The target was the bacterial 30S ribosomal protein S30: MELQIEARNLELRQSWKDRIEQEKEKLLRHHPGLVHHLRATVEGTKQYKEGGYELLVVASVPNDTVVVKKRGEKVTTLIVEAFDTLGLQLKEMQRKKRQTFKTQDTERFNALDEATEAGAPE

The starting binder was this nanobody, numbered sequentially along its chain: EVQLLESGGGEVQPGGSLRLSCAASGFTVSDSVMSWYRQAPGKQREWVSTILYDLGSMYAESVKGRFTISRDNAKNTLYLQMSSLRAEDTAVYYCAAADVDDGSASNLGYWGQGTLVTVKP

Here is the predicted structure of the unmutated complex.
Amino acid sequence: MELQIEARNLELRQSWKDRIEQEKEKLLRHHPGLVHHLRATVEGTKQYKEGGYELLVVASVPNDTVVVKKRGEKVTTLIVEAFDTLGLQLKEMQRKKRQTFKTQDTERFNALDEATEAGAPE
Amino acid sequence: EVQLLESGGGEVQPGGSLRLSCAASGFTVSDSVMSWYRQAPGKQREWVSTILYDLGSMYAESVKGRFTISRDNAKNTLYLQMSSLRAEDTAVYYCAAADVDDGSASNLGYWGQGTLVTVKP
């Protein structure tokens, strides 16, 4: 698993890097072997001088990419919130995967339902 | 309406090169998180590369140093330059995008139809 930490329009603080590393380790303990790449980007928003920051976290997993964006005044709070949100999304994806494993015989059925709902042919 | 249209696939010899394109409409590629995925017959869809606005790119270990993701903002188009192609790169390649709203999590919600890349053994 690779972690990249980037900044846009500002300099990264070591305390931010340390907190991201800490949150990453916690995430990996709860979801071993799932995440292949993790990238965290901190950006000063147009309100940067007044305390505006944006954190973008992107996690690459086998069949999808999960993106979490948080804005706020305190970057360490954004880090905790973003990784909590990411963890919940990964947990939900794994729950659905366990259900889908049982329904492999019905996978055609679900795909047919989606096609039927998306387009009543006319 | 959001549409993603891949092109540039084809047959190539091992060691060859191809450039895939993904023309986007209904959103701006520079404002989105965009990815390439691929799916070989009988296998799970697998992540290849992601580009983050103007912030840089990420690559799966299996393609690092051989593939380059990029975009042309004037053409609103995503690219994947593939070189040193191998038989295991044979797959349908998909571009995909996430529209990332503030305060929420998003998955890749928009997918193209795919373009086939075949690397002859």

Nothing was measured in a lab, so every structure and effect described here is a computed prediction.

## Step 1: V33→F/Y59→N

Binder V33, in CDR1, rested against target V67, while Y59 in CDR2 made a backbone hydrogen bond to target H37. Under V33→F/Y59→N, the predicted affinity moved sharply downward, and the starting design remained the incumbent.

No reliable pose emerged, so there were no new contacts to inspect. A phenyl ring may have been too large for the space beside target V67, but this pair could not separate the two replacements.

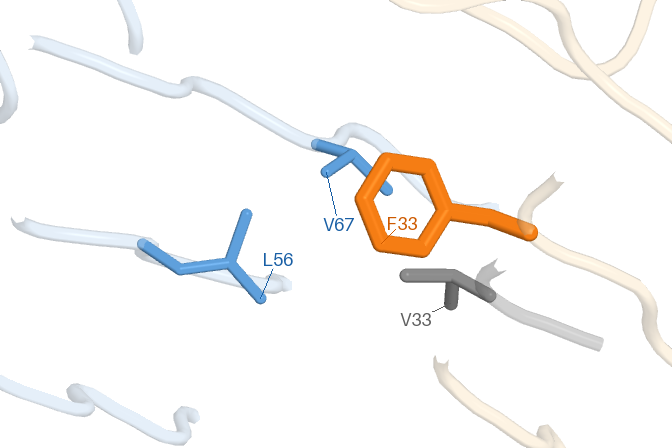
V33→F near target L56 and V67, with the old side chain in gray, the new one in orange and target residues in blue. These views use one predicted model apiece and draw its polar contacts as dashes; the text goes by what most predictions agree on, which may be fewer bonds.

## Step 2: D31→S/L52→A

D31 in CDR1 had no lasting contact with the target, and L52 in CDR2 lay against target R39 and V58. In our computational screen, D31→S/L52→A was predicted to strengthen binding, and this variant became the incumbent.

S31 likewise found no steady partner. A52 only grazed target L56 and V58, but binder M58 now reached target V58. The smaller side chain may have let its neighbor settle onto the target's strands, although a contribution from D31→S could not be excluded.

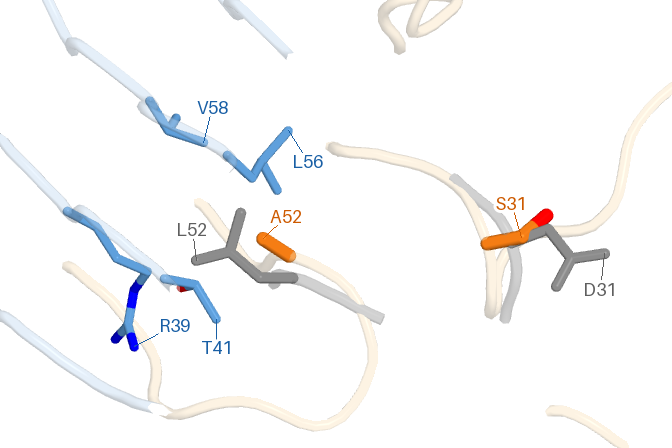
L52→A and D31→S, shown with target R39, T41, L56 and V58.

## Step 3: D54→E/D102→R

Let's talk about D54→E/D102→R. Binder D54 only brushed target R8, whereas D102 in CDR3 formed salt bridges with target K69 and R71. The pair hurt predicted binding and was dropped.

The new glutamate stayed on the fringe of target R8, and R102 held no steady contact. Nearby, binder G103 lost its hydrogen bonds to target K69 and K70, and binder S104 bonded to those residues instead. Placing a positive charge beside a basic patch was the likelier problem, though it was not tested alone.

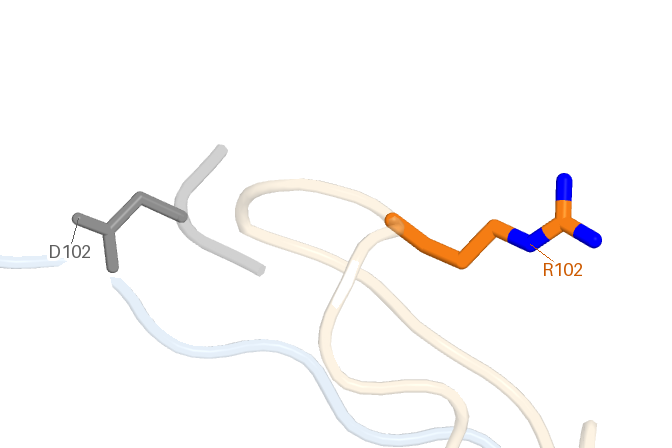
D102→R, with the previous binder overlaid on the new pose.

## Step 4: S35→L/D101→K

S35 in CDR1 hydrogen-bonded to target T65, and D101 in CDR3 had only marginal contact with target K69. Under S35→L/D101→K, the computed affinity moved downward, so the incumbent stayed.

L35 pressed against target T65, and K101 remained peripheral. Binder R45 gained contacts with target N63, while binder M58 lost target V58. Leucine cannot replace a hydroxyl's hydrogen bond, and lysine brought positive charge toward target K69, so either could have contributed.

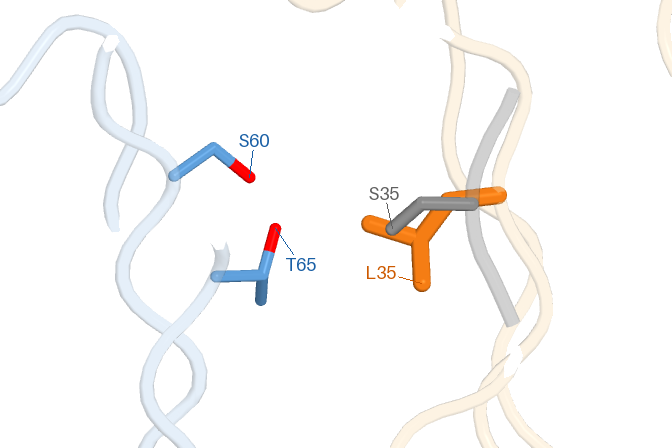
S35→L beside target S60 and T65.

## Step 5: A52→M/D54→W

In CDR2, A52 skimmed target L56 and V58, and D54 lay at the edge of target R8. In our computational screen, A52→M/D54→W was predicted to weaken binding, and it was not kept.

M52 lay against target R39 and V58, and W54 against target R8, T41 and E43. However, binder M58 again lost target V58, and binder D102 lost its salt bridge to target K69. The added bulk seemed to displace interactions worth more than those it supplied.

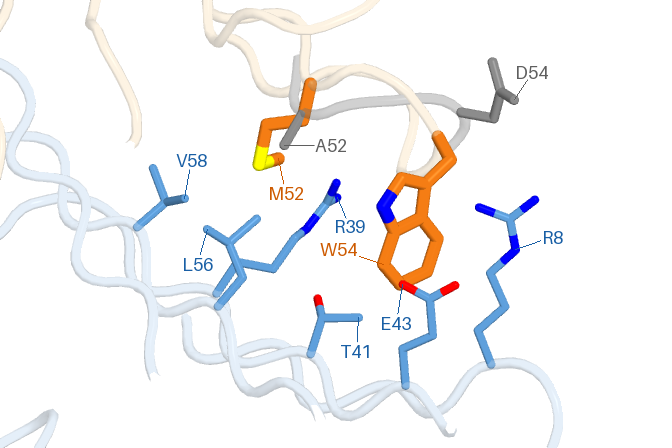
A52→M and D54→W among target R8, R39, T41, E43, L56 and V58.

## Step 6: L108→W

Let's talk about L108→W. This CDR3 leucine sat against target D64 and T65, with a backbone hydrogen bond to the aspartate. The replacement badly hurt predicted binding, and leucine stayed.

W108 contacted target V67 instead, and the binder changed its pose. Binder S35 lost its bond to target T65, while framework residues Y37 and W47 rearranged their contacts around target N63 to T65. The indole probably could not fit into the leucine's space without moving the whole domain.

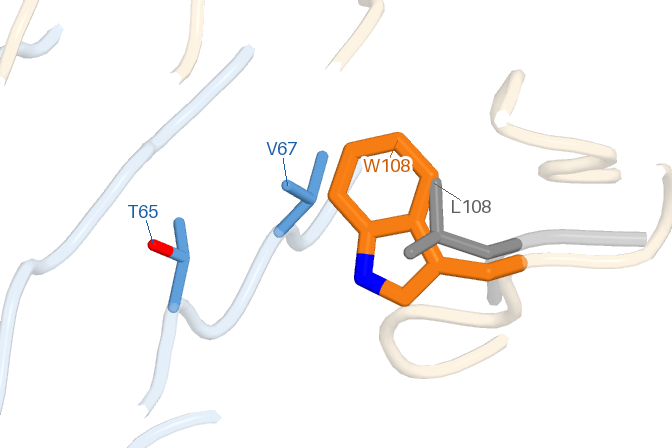
L108→W near target T65 and V67, with the previous binder overlaid on the new pose.

## Step 7: A52→F/G103→T

Binder A52 made only glancing contact with target L56 and V58. G103 in CDR3 paired backbone to backbone with target K69 and also hydrogen-bonded to target K70. Under A52→F/G103→T, the modelled affinity fell steeply, and neither replacement was retained.

F52 leaned on target R39 and V58, while T103 lost the glycine's hydrogen bonds. Binder S35, Y37 and W47 changed contacts much as in step 6. Crowding at position 52 and a branched residue in a glycine's place were both plausible causes.

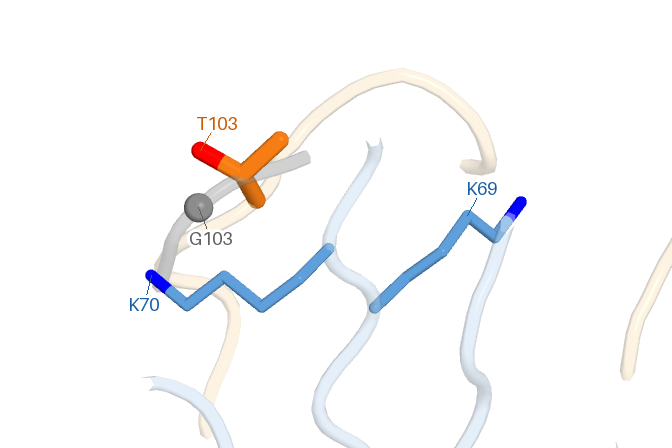
G103→T beside target K69 and K70.

## Step 8: N107→Y

N107 in CDR3 hydrogen-bonded to target D64 and Q89, linking a strand to a helix. In our computational screen, N107→Y was predicted to weaken binding, so asparagine was retained.

Y107 rested on target Q89 but made neither hydrogen bond. A short amide apparently suited the gap between these polar partners better than an aromatic ring did.

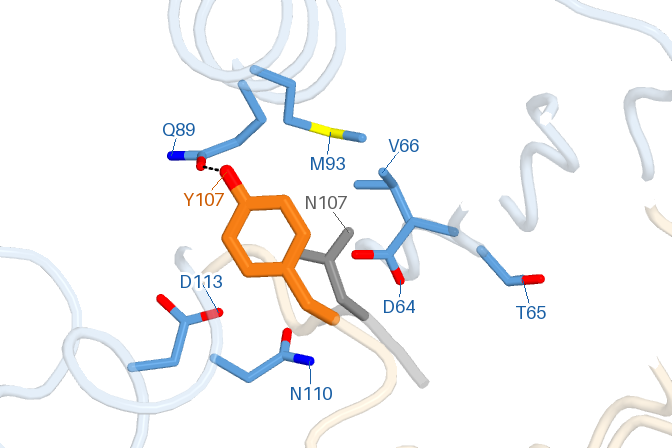
N107→Y with nearby target residues, including D64, Q89 and M93.

## Step 9: G103→W

Next, consider G103→W, at the binder glycine whose backbone bonded to target K69 and K70. It hurt predicted binding, and the incumbent stood.

W103 lay against target R71, but the backbone bonds disappeared, and binder D102 lost its packing and salt bridge with that arginine. Threonine had also given up the backbone bonds, suggesting that the loop needed glycine's small size or flexibility.

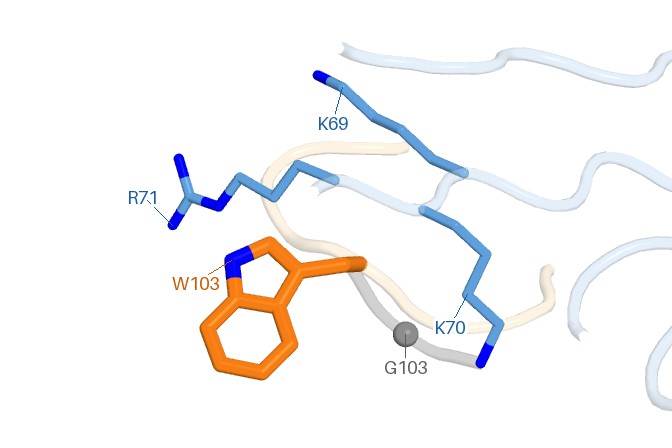
G103→W beside target K69, K70 and R71.

## Step 10: V29→F/D102→P

V29 in CDR1 had no stable target contact, while binder D102 paired with the charges of target K69 and R71. Under V29→F/D102→P, the expected affinity moved downward, and the pair was set aside.

F29 stayed out of the interface. P102 touched both basic residues but could form no salt bridge. Elsewhere, binder Y53 gained contacts with target R8 and E54, and binder Y37 lost its bond to target V61. As in step 3, losing the acid was a reasonable explanation, though proline's rigidity or F29 could also have mattered.

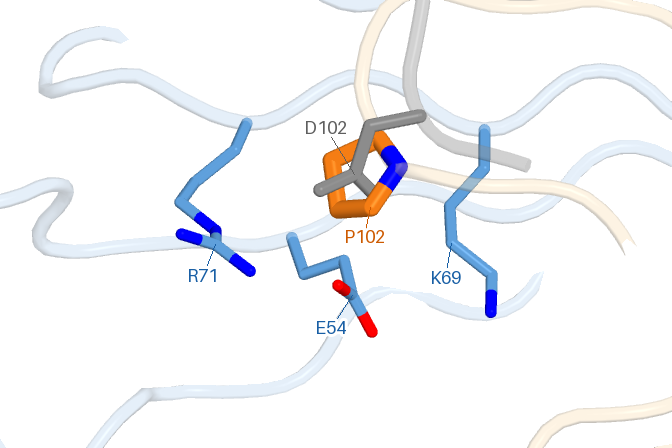
D102→P near target E54, K69 and R71.

## Step 11: S106→L/N107→I

In CDR3, S106 shared a main-chain hydrogen bond with target V67, and N107 bonded to target D64 and Q89. In our computational screen, S106→L/N107→I was predicted to weaken binding, and it was not carried forward.

L106 preserved the main-chain bond. I107 touched the asparagine's former partners without hydrogen-bonding to them, and binder R45 gained a bond to the backbone of target N63. Together with step 8, this pointed toward the missing amide, without clearing L106.

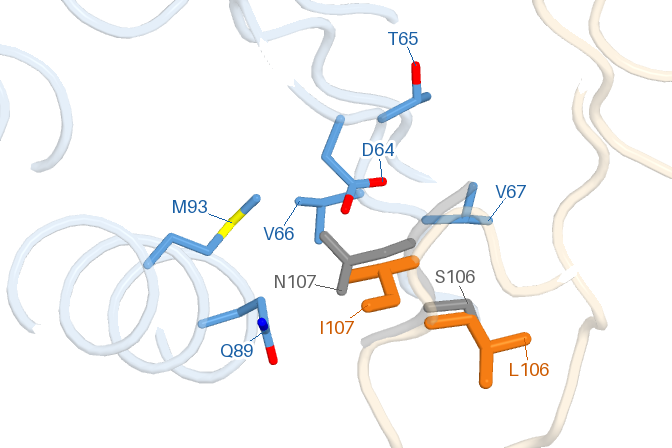
S106→L and N107→I with target D64, T65, V66, V67, Q89 and M93.

## Step 12: V33→M

Let's talk about V33→M, at the CDR1 valine that sat on target V67. It severely hurt predicted binding, so valine stayed.

M33 reached target T65 as well as V67, while binder D102 lost its salt bridge to target K69. These modest changes did not fully explain so large a drop. A tight space suited to a compact side chain would fit both this result and the phenylalanine variant in step 1.

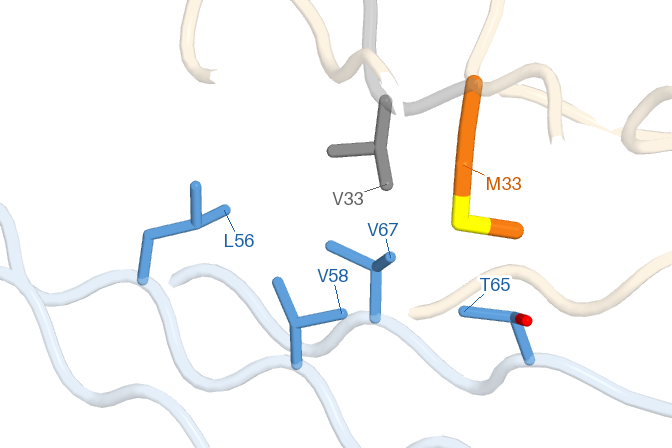
V33→M among target L56, V58, T65 and V67.

## Step 13: D101→G

D101 in CDR3 only skirted target K69. Under D101→G, the predicted affinity hardly moved, and the incumbent kept its aspartate.

G101 was equally peripheral. Unlike its neighbor D102, this acid had formed no salt bridge with the target, which probably explained why it was dispensable.

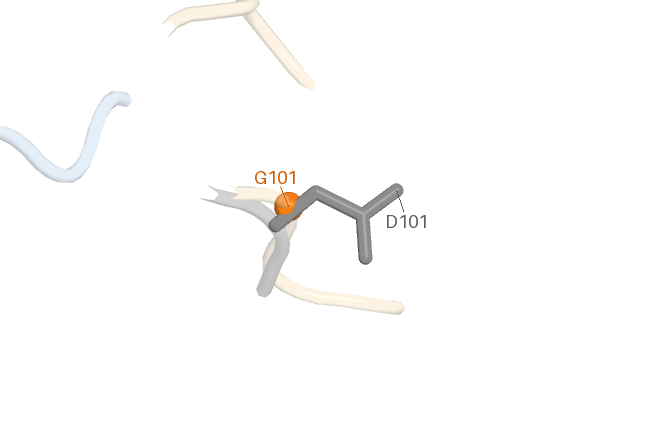
D101→G in the binder's CDR3.

## Step 14: L55→Q

L55 in CDR2 lay against target R8 and T41. In our computational screen, L55→Q was predicted to strengthen binding, and it joined D31→S/L52→A in the incumbent.

Q55 itself had no persistent target contact. Instead, binder Y53 gained a hydrogen bond to target E54, and the backbone of binder D54 gained one to target R8. Glutamine tolerates solvent better than leucine does, and it may have freed the loop to meet this charged surface with polar groups.

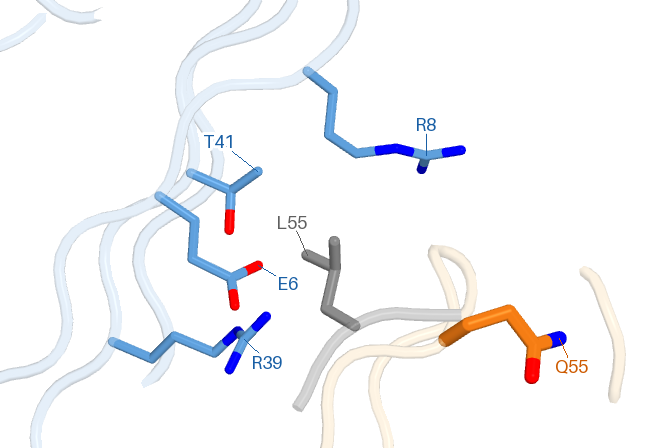
L55→Q near target E6, R8, R39 and T41.

## Step 15: Y59→N

Now take Y59→N alone. In this incumbent, binder Y59 made only faint contact with target H37. The replacement left predicted binding essentially unchanged and was not adopted.

N59 had similarly slight contact, and binder D54 picked up a hydrogen bond to target T41. The ring thus appeared unnecessary here. That cast more suspicion on V33→F in step 1, although the surrounding sequence had since changed.

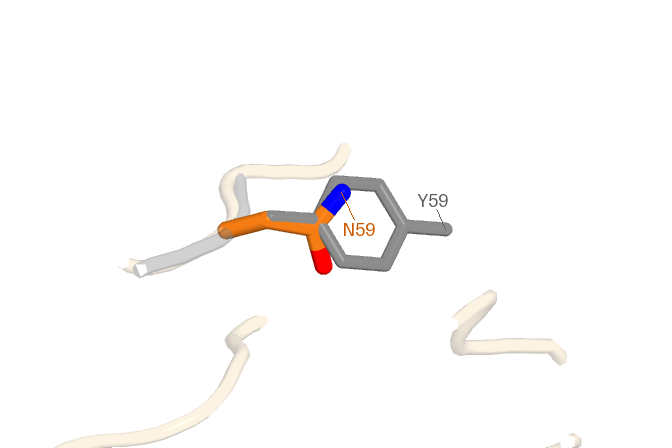
Y59→N in the binder's CDR2.

## Step 16: D102→V/S104→T

Binder D102 held its salt bridges to target K69 and R71, while S104 lightly brushed target V67, V68, K69 and T85. Under D102→V/S104→T, the computed affinity moved far downward, leaving the incumbent in place.

The binder adopted a different pose, with V102 against target V68, T85 and Q89, and T104 against target M93. CDR3 paired differently with the target strand, and binder S35 and Y37 lost hydrogen bonds. Removing the charged anchor may have let the loop slip, though the extra methyl at position 104 could have shared the blame.

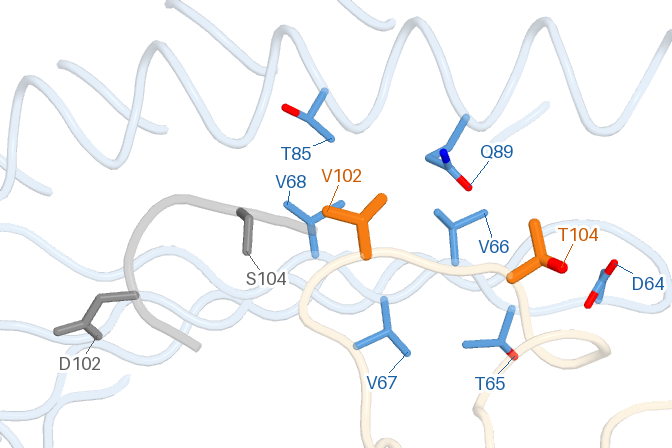
D102→V and S104→T near target D64 through V68, T85 and Q89, with the previous binder overlaid on the new pose.

## Step 17: G56→A/L108→I

G56 in CDR2 just reached target R39, and L108 in CDR3 met target D64 and T65 through packing and backbone hydrogen bonds. In our computational screen, G56→A/L108→I was predicted to weaken binding, and the pair was dropped.

A56 rested against target R39, and I108 kept the leucine's interactions, so the contacts did not explain the result. Backbone strain from losing a glycine or adding a beta-branched residue was one possibility.

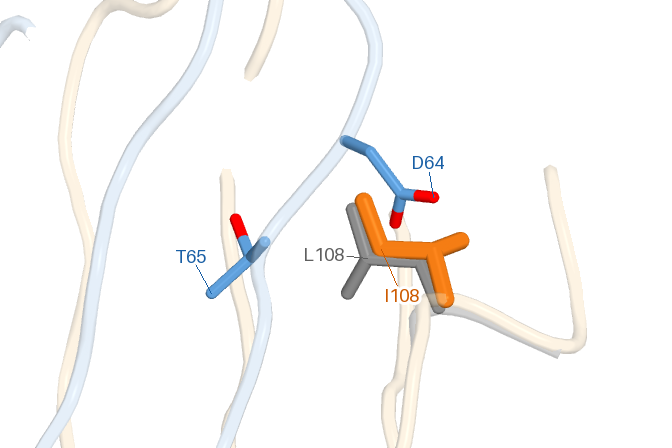
L108→I beside target D64 and T65.

## Step 18: S57→T/G109→D

Let's talk about S57→T/G109→D. S57 in CDR2 grazed target Q4 and R39, and G109 in CDR3 had no consistent target contact. The pair helped predicted binding and entered the incumbent.

T57 made a backbone hydrogen bond to target Q4, while D109 found no steady partner. Binder D54 gained salt bridges with target R8 and R39 and a hydrogen bond to target T41. In exchange, binder N107 lost its packing against target Q89, and binder L108 lost its main-chain bond to target T65. A better-seated CDR2 was a plausible explanation, but neither replacement could be credited alone.

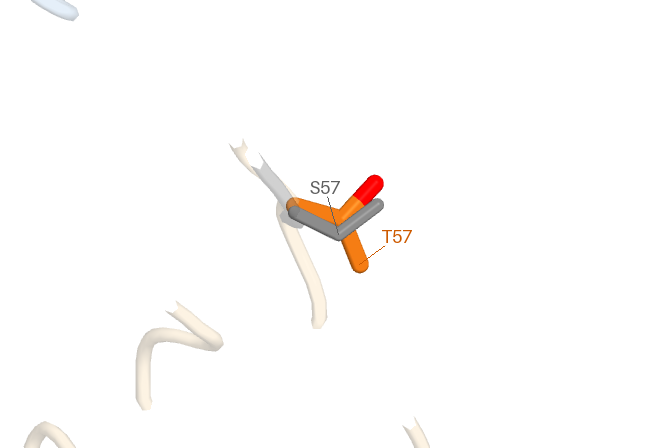
S57→T in the binder's CDR2.

## The resulting design

The best variant overall carried D31→S/L52→A/L55→Q/S57→T/G109→D and ranked far above the start in predicted binding, with a confidently modelled interface.

Its sequence was: EVQLLESGGGEVQPGGSLRLSCAASGFTVSSSVMSWYRQAPGKQREWVSTIAYDQGTMYAESVKGRFTISRDNAKNTLYLQMSSLRAEDTAVYYCAAADVDDGSASNLDYWGQGTLVTVKP

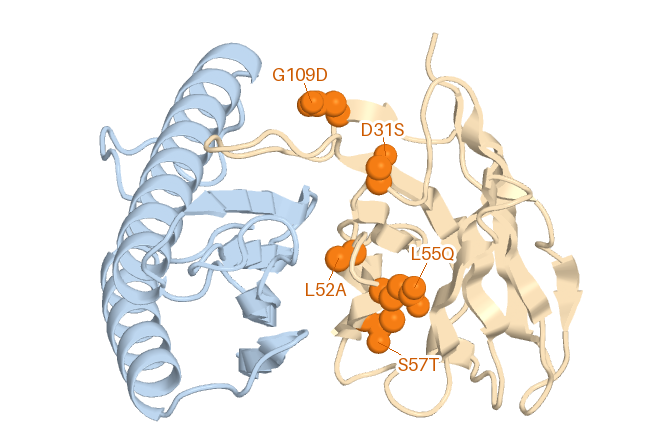
The whole final complex, with the target in pale blue, the binder in pale orange and side chains that differ from the start as orange spheres.

## What this target wants from a binder

The predictions favored a CDR3 that ran along target D64 to R71, held by backbone hydrogen bonds from binder G103, S106 and L108. The preferred residues were an acid at 102 facing target K69 and R71, glycine at 103, asparagine at 107 between target D64 and Q89, and leucine at 108. Beside that loop, the favored designs kept a compact valine at 33 against target V67, with the hydroxyl-bearing S35 and Y37 bonded to target T65. Framework Y37 and W47 both contacted the target but were never varied.

In CDR2, the predictions favored a small residue at 52, apparently leaving room for binder M58, and a polar one at 55. The best design also paired binder D54 with target R8 and R39. Binder Y59 and D101 each tolerated a smaller residue with little predicted effect.

The computed results argued against added bulk at binder positions 33, 52, 103 and 108, and against giving up the acid at 102 or the hydrogen-bonding side chains at 35 and 107. The evidence at 35, 52 and 102 came only from paired replacements. Larger side chains often made new contacts while predicted binding fell, so preserving the existing hydrogen bonds and charge pairs appeared to matter more than adding hydrophobic surface.